# Mutating a minibinder against an Archangium DUF6714 protein

A phenylalanine on one helix of the target, near a histidine and a serine, marks this site. The target is a DUF6714 family protein from Archangium, possibly a single domain of it, and the binder has 64 residues.

Target sequence: MAILARHRLLLLATASLLACEKKSPPPPPVPLAVDGGYSPLSIRSPARMHALKQEIAMAFAEVPYPGDERIVDGDNPYDLEMAELTRALRGRHWKQLSPRELRHHDLAFLSREALQFYLPAYLIGSLYDYGDTPYADILHSTVFALALAEGDTAREHILRQHEVEMFSVFSPEQKRAIRSFLEYVRDEMPDEFYRGDVPKRALTQYWGRDW

Starting binder: MKEILYRSRNILVVEEDGKIIFYHRNSDGEWEPTFVRPIDDSDTSVKEAFHEALRFFVFFFIRR

Co-folded model of the target and the binder:
Amino acid sequence: MAILARHRLLLLATASLLACEKKSPPPPPVPLAVDGGYSPLSIRSPARMHALKQEIAMAFAEVPYPGDERIVDGDNPYDLEMAELTRALRGRHWKQLSPRELRHHDLAFLSREALQFYLPAYLIGSLYDYGDTPYADILHSTVFALALAEGDTAREHILRQHEVEMFSVFSPEQKRAIRSFLEYVRDEMPDEFYRGDVPKRALTQYWGRDW
Amino acid sequence: MKEILYRSRNILVVEEDGKIIFYHRNSDGEWEPTFVRPIDDSDTSVKEAFHEALRFFVFFFIRR
């Protein structure tokens, strides 16, 4: 097998941190993609999309910034990936994130507090078409992160319990906004998931309740 | 030599021969397989299998 000398990436490590305020700035107006020149993935129901974005922004408006040390949980042997995610997100309000910044970071790495704070960027960012750039997978990673693990093994049960615990961080209003997001994806983006299977699964398993 | 599903500095995930294979970079700088999930008939796509495998991997191998 070839020895993969990936050390050239160490010279390209993005260690450049912008000098920004420690505290989150006031939220910028309007979700990150709406005036940035990207087209919606679906044009079926523009008023429904607008109402959805407003519901998300309102539901998450008061979530406190998790703190620079609470972007991810704990230390482990894969800490470099966690450190890179922390560096990309820390000090940034979710409305300030660009699509490029979102799609390289899997929601599964976030702490509970960071998930509550940053999720609206991923929900709103999922609604837009970024073309055939390598950055175009926000929708799928977001919807899959909201679906519970399936299966009946002990390890699958433990994982599903953890996922429910992570979801418990959300307020009822926030859970209703997540429900509205999944319903929108199911109804208005059926070609993105086979017969809407994954959004429908997430709704049936958890989010479709009367919060 | 198959499809790369995810790549970072220390994690590589590929689809090969009906399996999702997670590699991590060891202390010698080499890719070492750490987790394998077969794709089965209940998976509707490779993308679904990848996301199911990723959340399992993150929880049991990264967050623990």

Every structure and binding outcome here is computed, not measured. That phenylalanine is the target's F144, and the binder's helix lies across it. Each step mutates the baseline, the best binder so far.

## Step 1: E30→R

On a quick pass, E30→R seems neutral for predicted binding. Neither side chain at this fourth-strand position holds a steady target contact, which probably explains why reversing the charge matters little. The baseline stays.

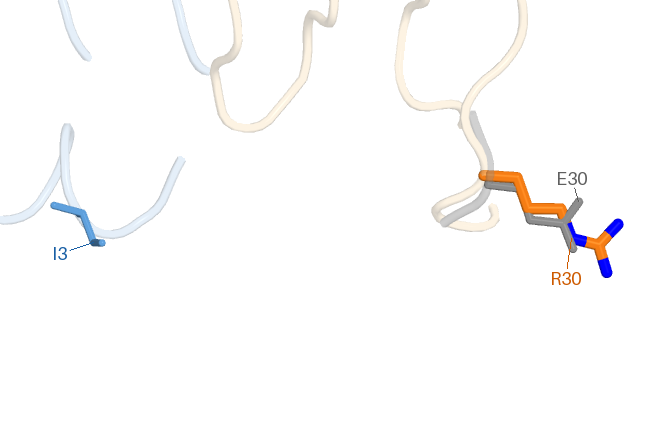
E30→R near target I3, with the old side chain gray, the new one orange and the target blue. Dashes in these pictures mark polar contacts in a single prediction; only those that persist from model to model count as bonds in the text.

## Step 2: I11→H, E48→D, F59→S, R63→Y

This set is likely a large setback. The variant cannot be placed reliably, so only the old contacts are known: I11 against target E81, E48 against F144, F59 against I158, L159 and H162, and R63 paired with D73. Losing a buried ring or a salt bridge could be costly, but neither is isolated. The baseline stays.

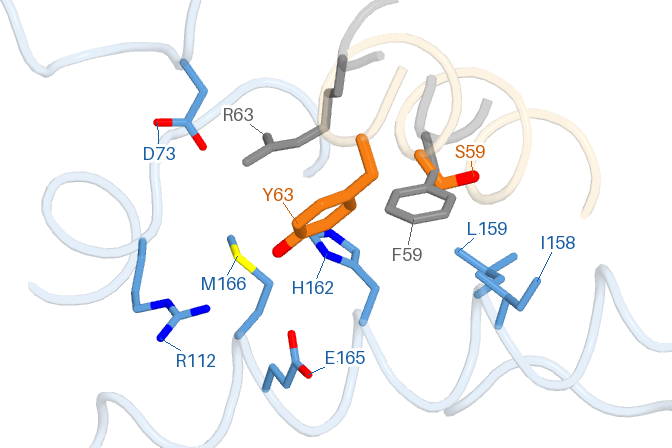
R63→Y and F59→S, laid onto the earlier pose, with target D73, I158, L159 and H162.

## Step 3: K47→F, F56→H, F57→H

Predicted binding, given these helix mutations, drops sharply. No reliable pose emerges. Phenylalanine cannot replace K47's salt bridge to target D137, and histidine is more polar than the F56 that rested on R155 and L159. F57 had no steady contact. The set is dropped.

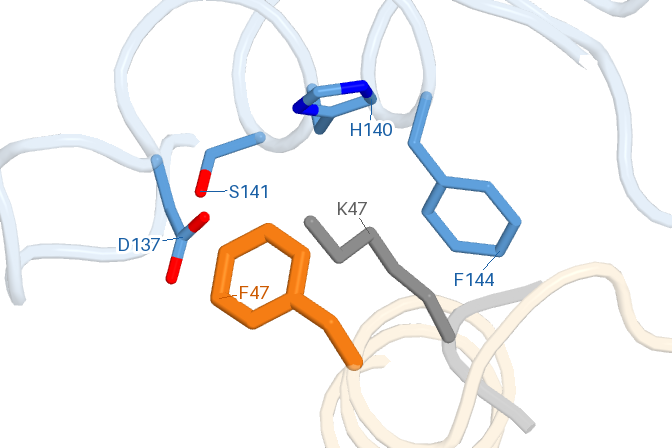
K47→F with target D137, H140, S141 and F144.

## Step 4: S8→H, T34→F, I62→D

At first look, these seem to hurt predicted binding badly, and the pose is uncertain. S8 hydrogen-bonded to target E81, T34 grazed Y78, and I62 nestled against Y78, M82 and F109. A carboxylate plausibly suits that greasy patch poorly. The baseline stays.

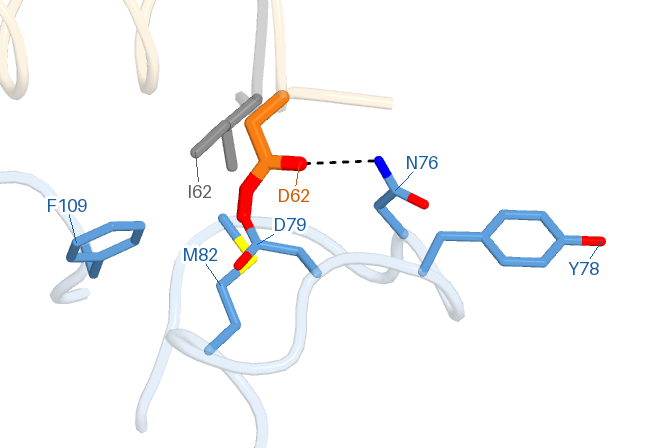
I62→D with target Y78, M82 and F109.

## Step 5: D41→P

D41→P is likely a large improvement. The loop aspartate had no steady contact, and proline only brushes target Y194, but the pose shifts. Binder S42 and E48 now hydrogen-bond to Y194, and E48 meets F193, while contacts with target Y78, N76 and A149 lapse. Proline may stiffen the loop before the helix in a useful shape. This becomes the baseline.

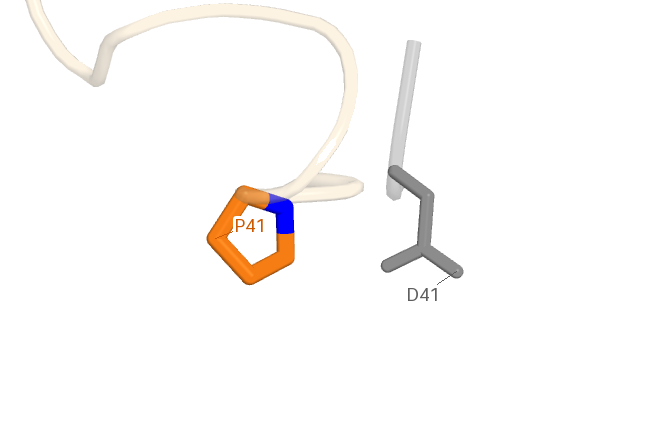
D41→P, with the old binder laid onto the new pose and no target residue close enough to draw.

## Step 6: Y6→K, H51→F, R55→K, R63→K

With these mutations, predicted binding rises. F51 keeps the histidine's contacts with target H140, S141 and F144 and adds Y135, suggesting that a nonpolar ring suits this aromatic surface. K55 and K63 preserve the salt bridges to target E163 and D73, and K63 also leans on F109. K6 gives up a hydrogen bond to E81. Credit is shared, and all four carry forward.

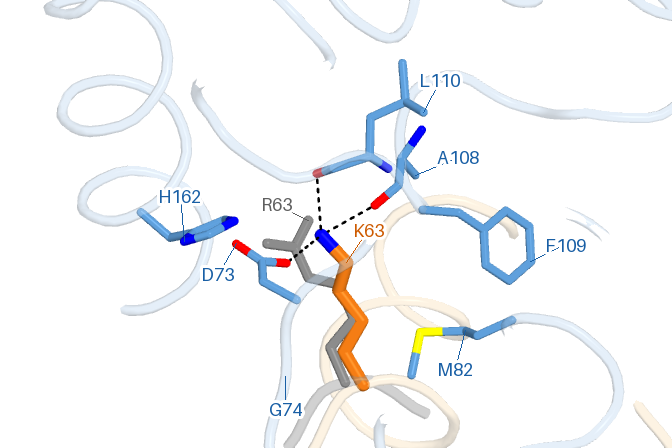
R63→K with target D73, A108, F109 and L110.

## Step 7: L5→F, S8→D, E48→A, F51→L

This group seems to hurt predicted binding badly. Positions 5 and 51 both lose target Y135, and A48 lets go of F193 and Y194. D8 gains a salt bridge to target R103 but trades its hydrogen bond for likely repulsion from E81 and E84. The baseline stays.

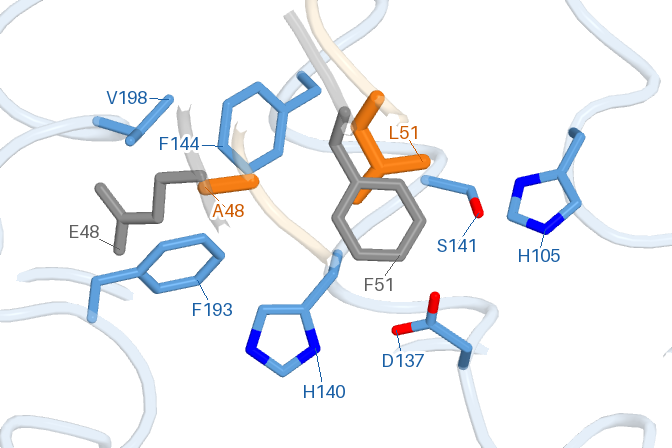
F51→L and E48→A with target H140, S141, F144 and F193.

## Step 8: F56→S, V58→F, I62→A

These are likely a major setback. S56 loses target R155 and most of its contact with L159, F58 loses A108, and A62 loses M82. Binder K63 also parts from D73. Two smaller side chains and a bulkier one may unseat the helix end. None is kept.

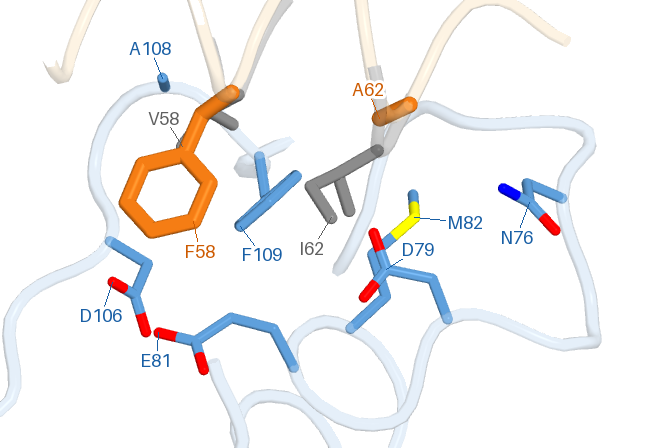
I62→A and V58→F with target M82, A108 and F109.

## Step 9: E3→I, I11→N, F61→W

Predicted binding, given this trio, falls steeply. I3 loses glutamate's hydrogen bond to target Y135, and N11 only skims E81, where isoleucine sat snugly. Position 61 stays marginal. Farther off, binder E48 loses F193 and Y194, so the effect may be partly indirect. The baseline stays.

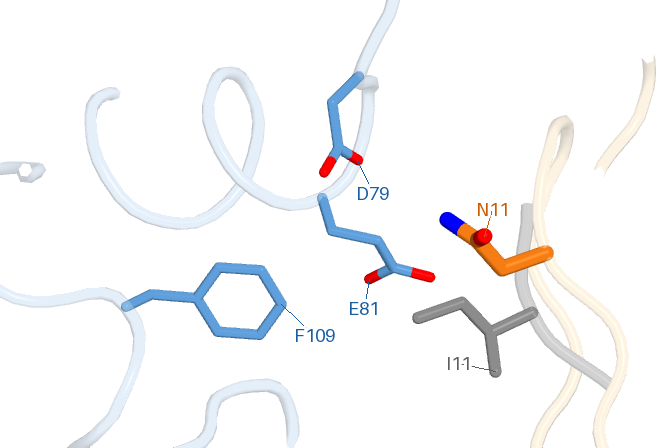
I11→N with target D79, E81 and F109.

## Step 10: H24→N, S45→M, V46→F, F50→W

A quick pass predicts that these hurt binding severely. M45 gains contact with target Y194, and position 24 still just grazes D79. But the enlarged F46 and W50 both lose target Y135, as does binder K47, suggesting little room for extra bulk there. The set is dropped.

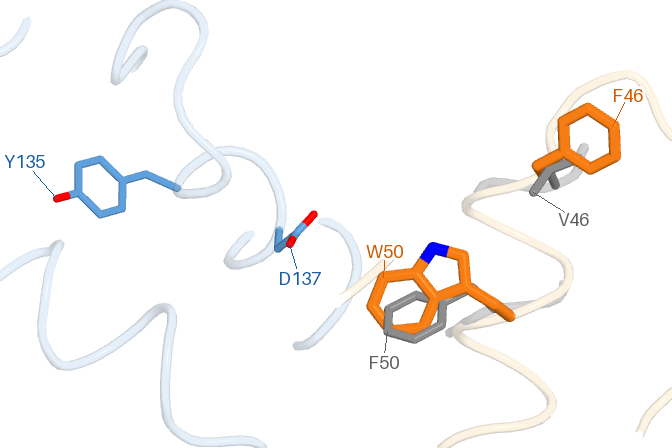
F50→W and V46→F with target Y135 and D137.

## Step 11: R25→A

R25→A is likely a wash. This third-strand position has no steady target contact before or after, so trimming it leaves the interface alone. The baseline stays.

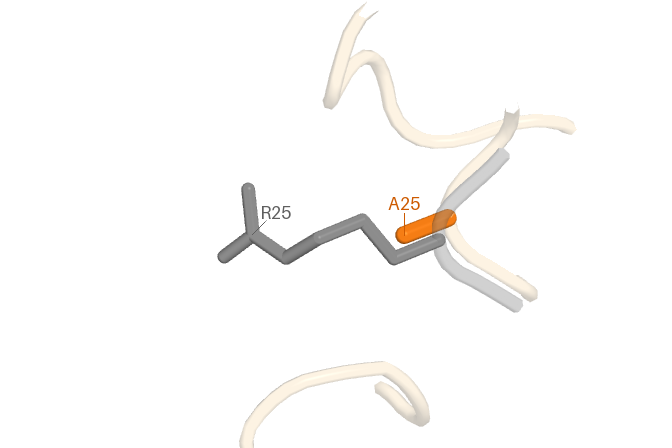
R25→A, with no target residue close enough to draw.

## Step 12: L5→I, I11→L, E48→K, F51→Y

Under these mutations, predicted binding drops sharply. I5 and Y51 lose target Y135, and L11 loosens from E81. K48 leaves F193 and Y194 for a salt bridge to E150, close to the like-charged R201. That bridge and Y51's new hydrogen bond to D137 apparently do not repay the lost packing. The baseline stays.

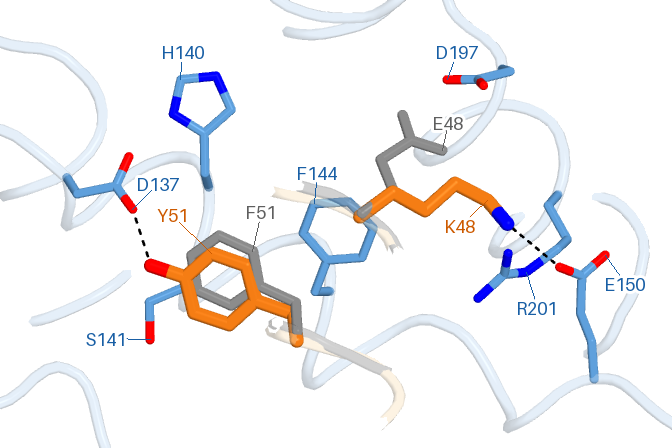
F51→Y and E48→K, with the old binder laid onto the new pose, beside target D137, F144, E150 and R201.

## Step 13: F50→M, V58→K, K63→Y

This combination seems to hurt predicted binding. M50 loses target Y135, and K58 swaps contact with A108 for a salt bridge to D106. Y63 hydrogen-bonds to D73 but, being uncharged, forfeits the salt bridge, along with lysine's bonds to the A108 and L110 backbone. None is kept.

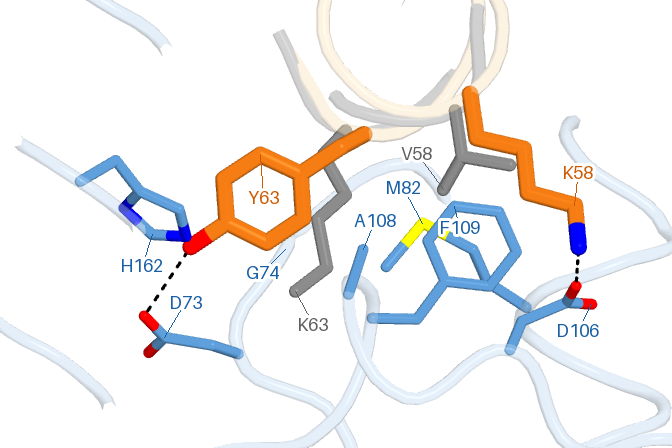
K63→Y and V58→K with target D73, D106, A108 and F109.

## Step 14: F60→D

F60→D is likely a setback. The ring covered target R155, I158 and L159, whereas aspartate only forms a salt bridge with R155. Binder V46 and F50 also slip off Y135. This lone mutation suggests that nonpolar coverage is worth more here than a charge pair. The baseline stays.

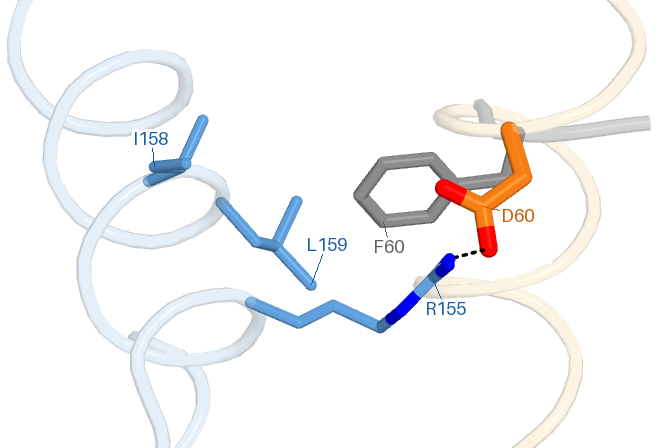
F60→D with target R155, I158 and L159.

## Step 15: S45→Q, L54→E, F59→G, K63→R

Predicted binding, given these four, falls steeply. G59 strips away the ring lying against target I158, L159 and H162, and E54 brings negative charge near D106. Q45 gains Y194. R63 hardly reaches D73, though arginine paired with it earlier, so the other changes may have displaced it. The baseline stays.

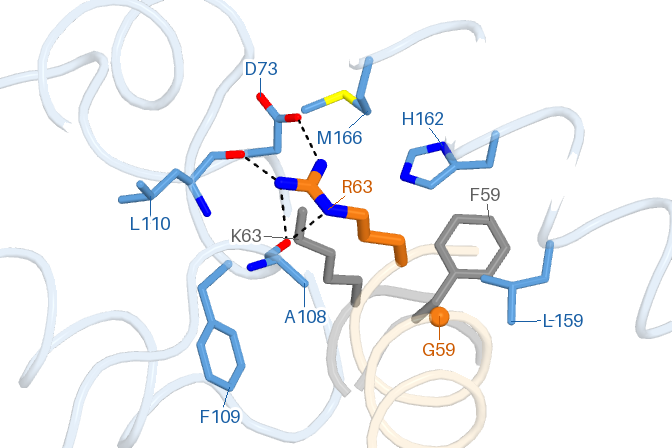
K63→R and F59→G with target D73, L159 and H162.

## Step 16: N10→S, D43→K, V58→I

On a quick pass, these seem to help predicted binding. S10 stays against target L80 and adds a hydrogen bond to E81. I58, slightly larger than valine and still branched, keeps A108 and F109 and reaches D106. Position 43 only brushes Y194 either way. No single mutation can claim the gain, and all three enter the baseline.

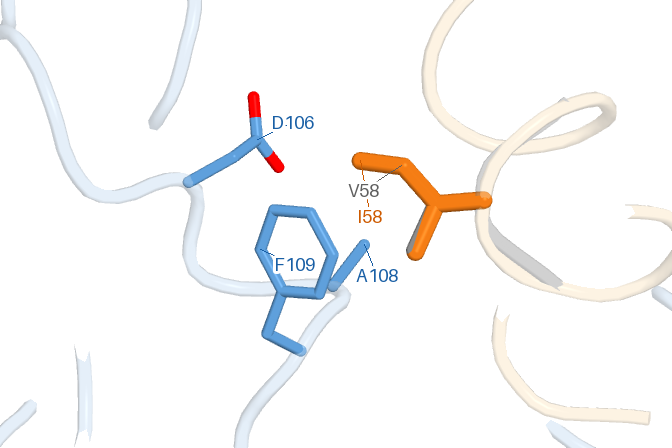
V58→I with target D106, A108 and F109.

## Step 17: E3→R, S42→D, E48→D, E52→G

This set is likely a wash. D48 loses target F193 but keeps F144 and the hydrogen bond to Y194, which D42 now also bonds through its backbone. G52 gives up the salt bridge to R201 but also ends a like-charge approach to E150, so the effects may cancel. Position 3 stays peripheral. The baseline stays.

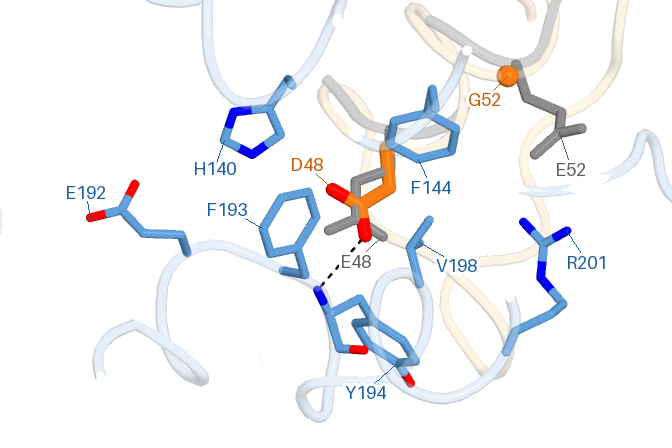
E48→D and E52→G with target F144, F193, Y194 and R201.

## What this target wants

The best design combines steps 5, 6 and 16. Its modelled interface is confident, and it is predicted to bind far better than the start.

Final binder: MKEILKRSRSILVVEEDGKIIFYHRNSDGEWEPTFVRPIDPSKTSVKEAFFEALKFFIFFFIKR

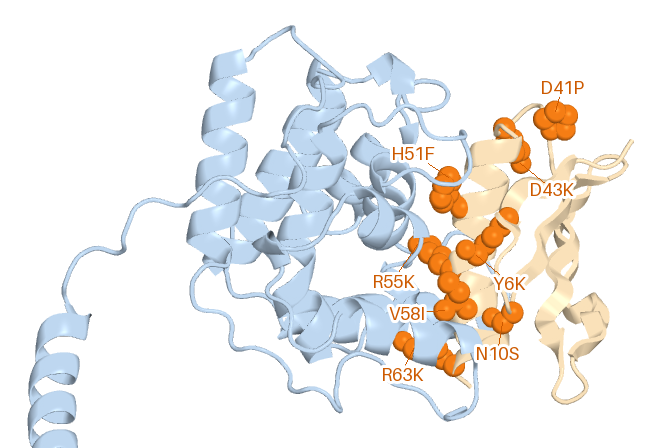
The final complex, target pale blue and binder pale orange, with side chains that differ from the start as orange spheres.

The predictions favor a helix with a broad nonpolar face, preceded by proline at binder position 41. F51 sits against target H140 and F144, while L5, V46, F50 and F51 gather around target Y135. Phenylalanines at 56, 59 and 60 cover the target's R155 to H162 stretch, and isoleucines at 58 and 62 meet its F109.

Polar contacts frame that face. The favored design has lysines at 47, 55 and 63 for target D137, E163 and D73, an acid at 48 bonding to the Y194 backbone, and serines at 8 and 10 alongside I11 at target E81. Binder positions 25 and 30 appear tolerant.

The predictions disfavor trading nonpolar coverage for a salt bridge, most clearly at position 60. With less certainty, since those mutations came in groups, they also warn against shrinking 56, 59 or 62, putting larger rings at 46, 50 or 58, and placing acids beside the target's E81 or D106.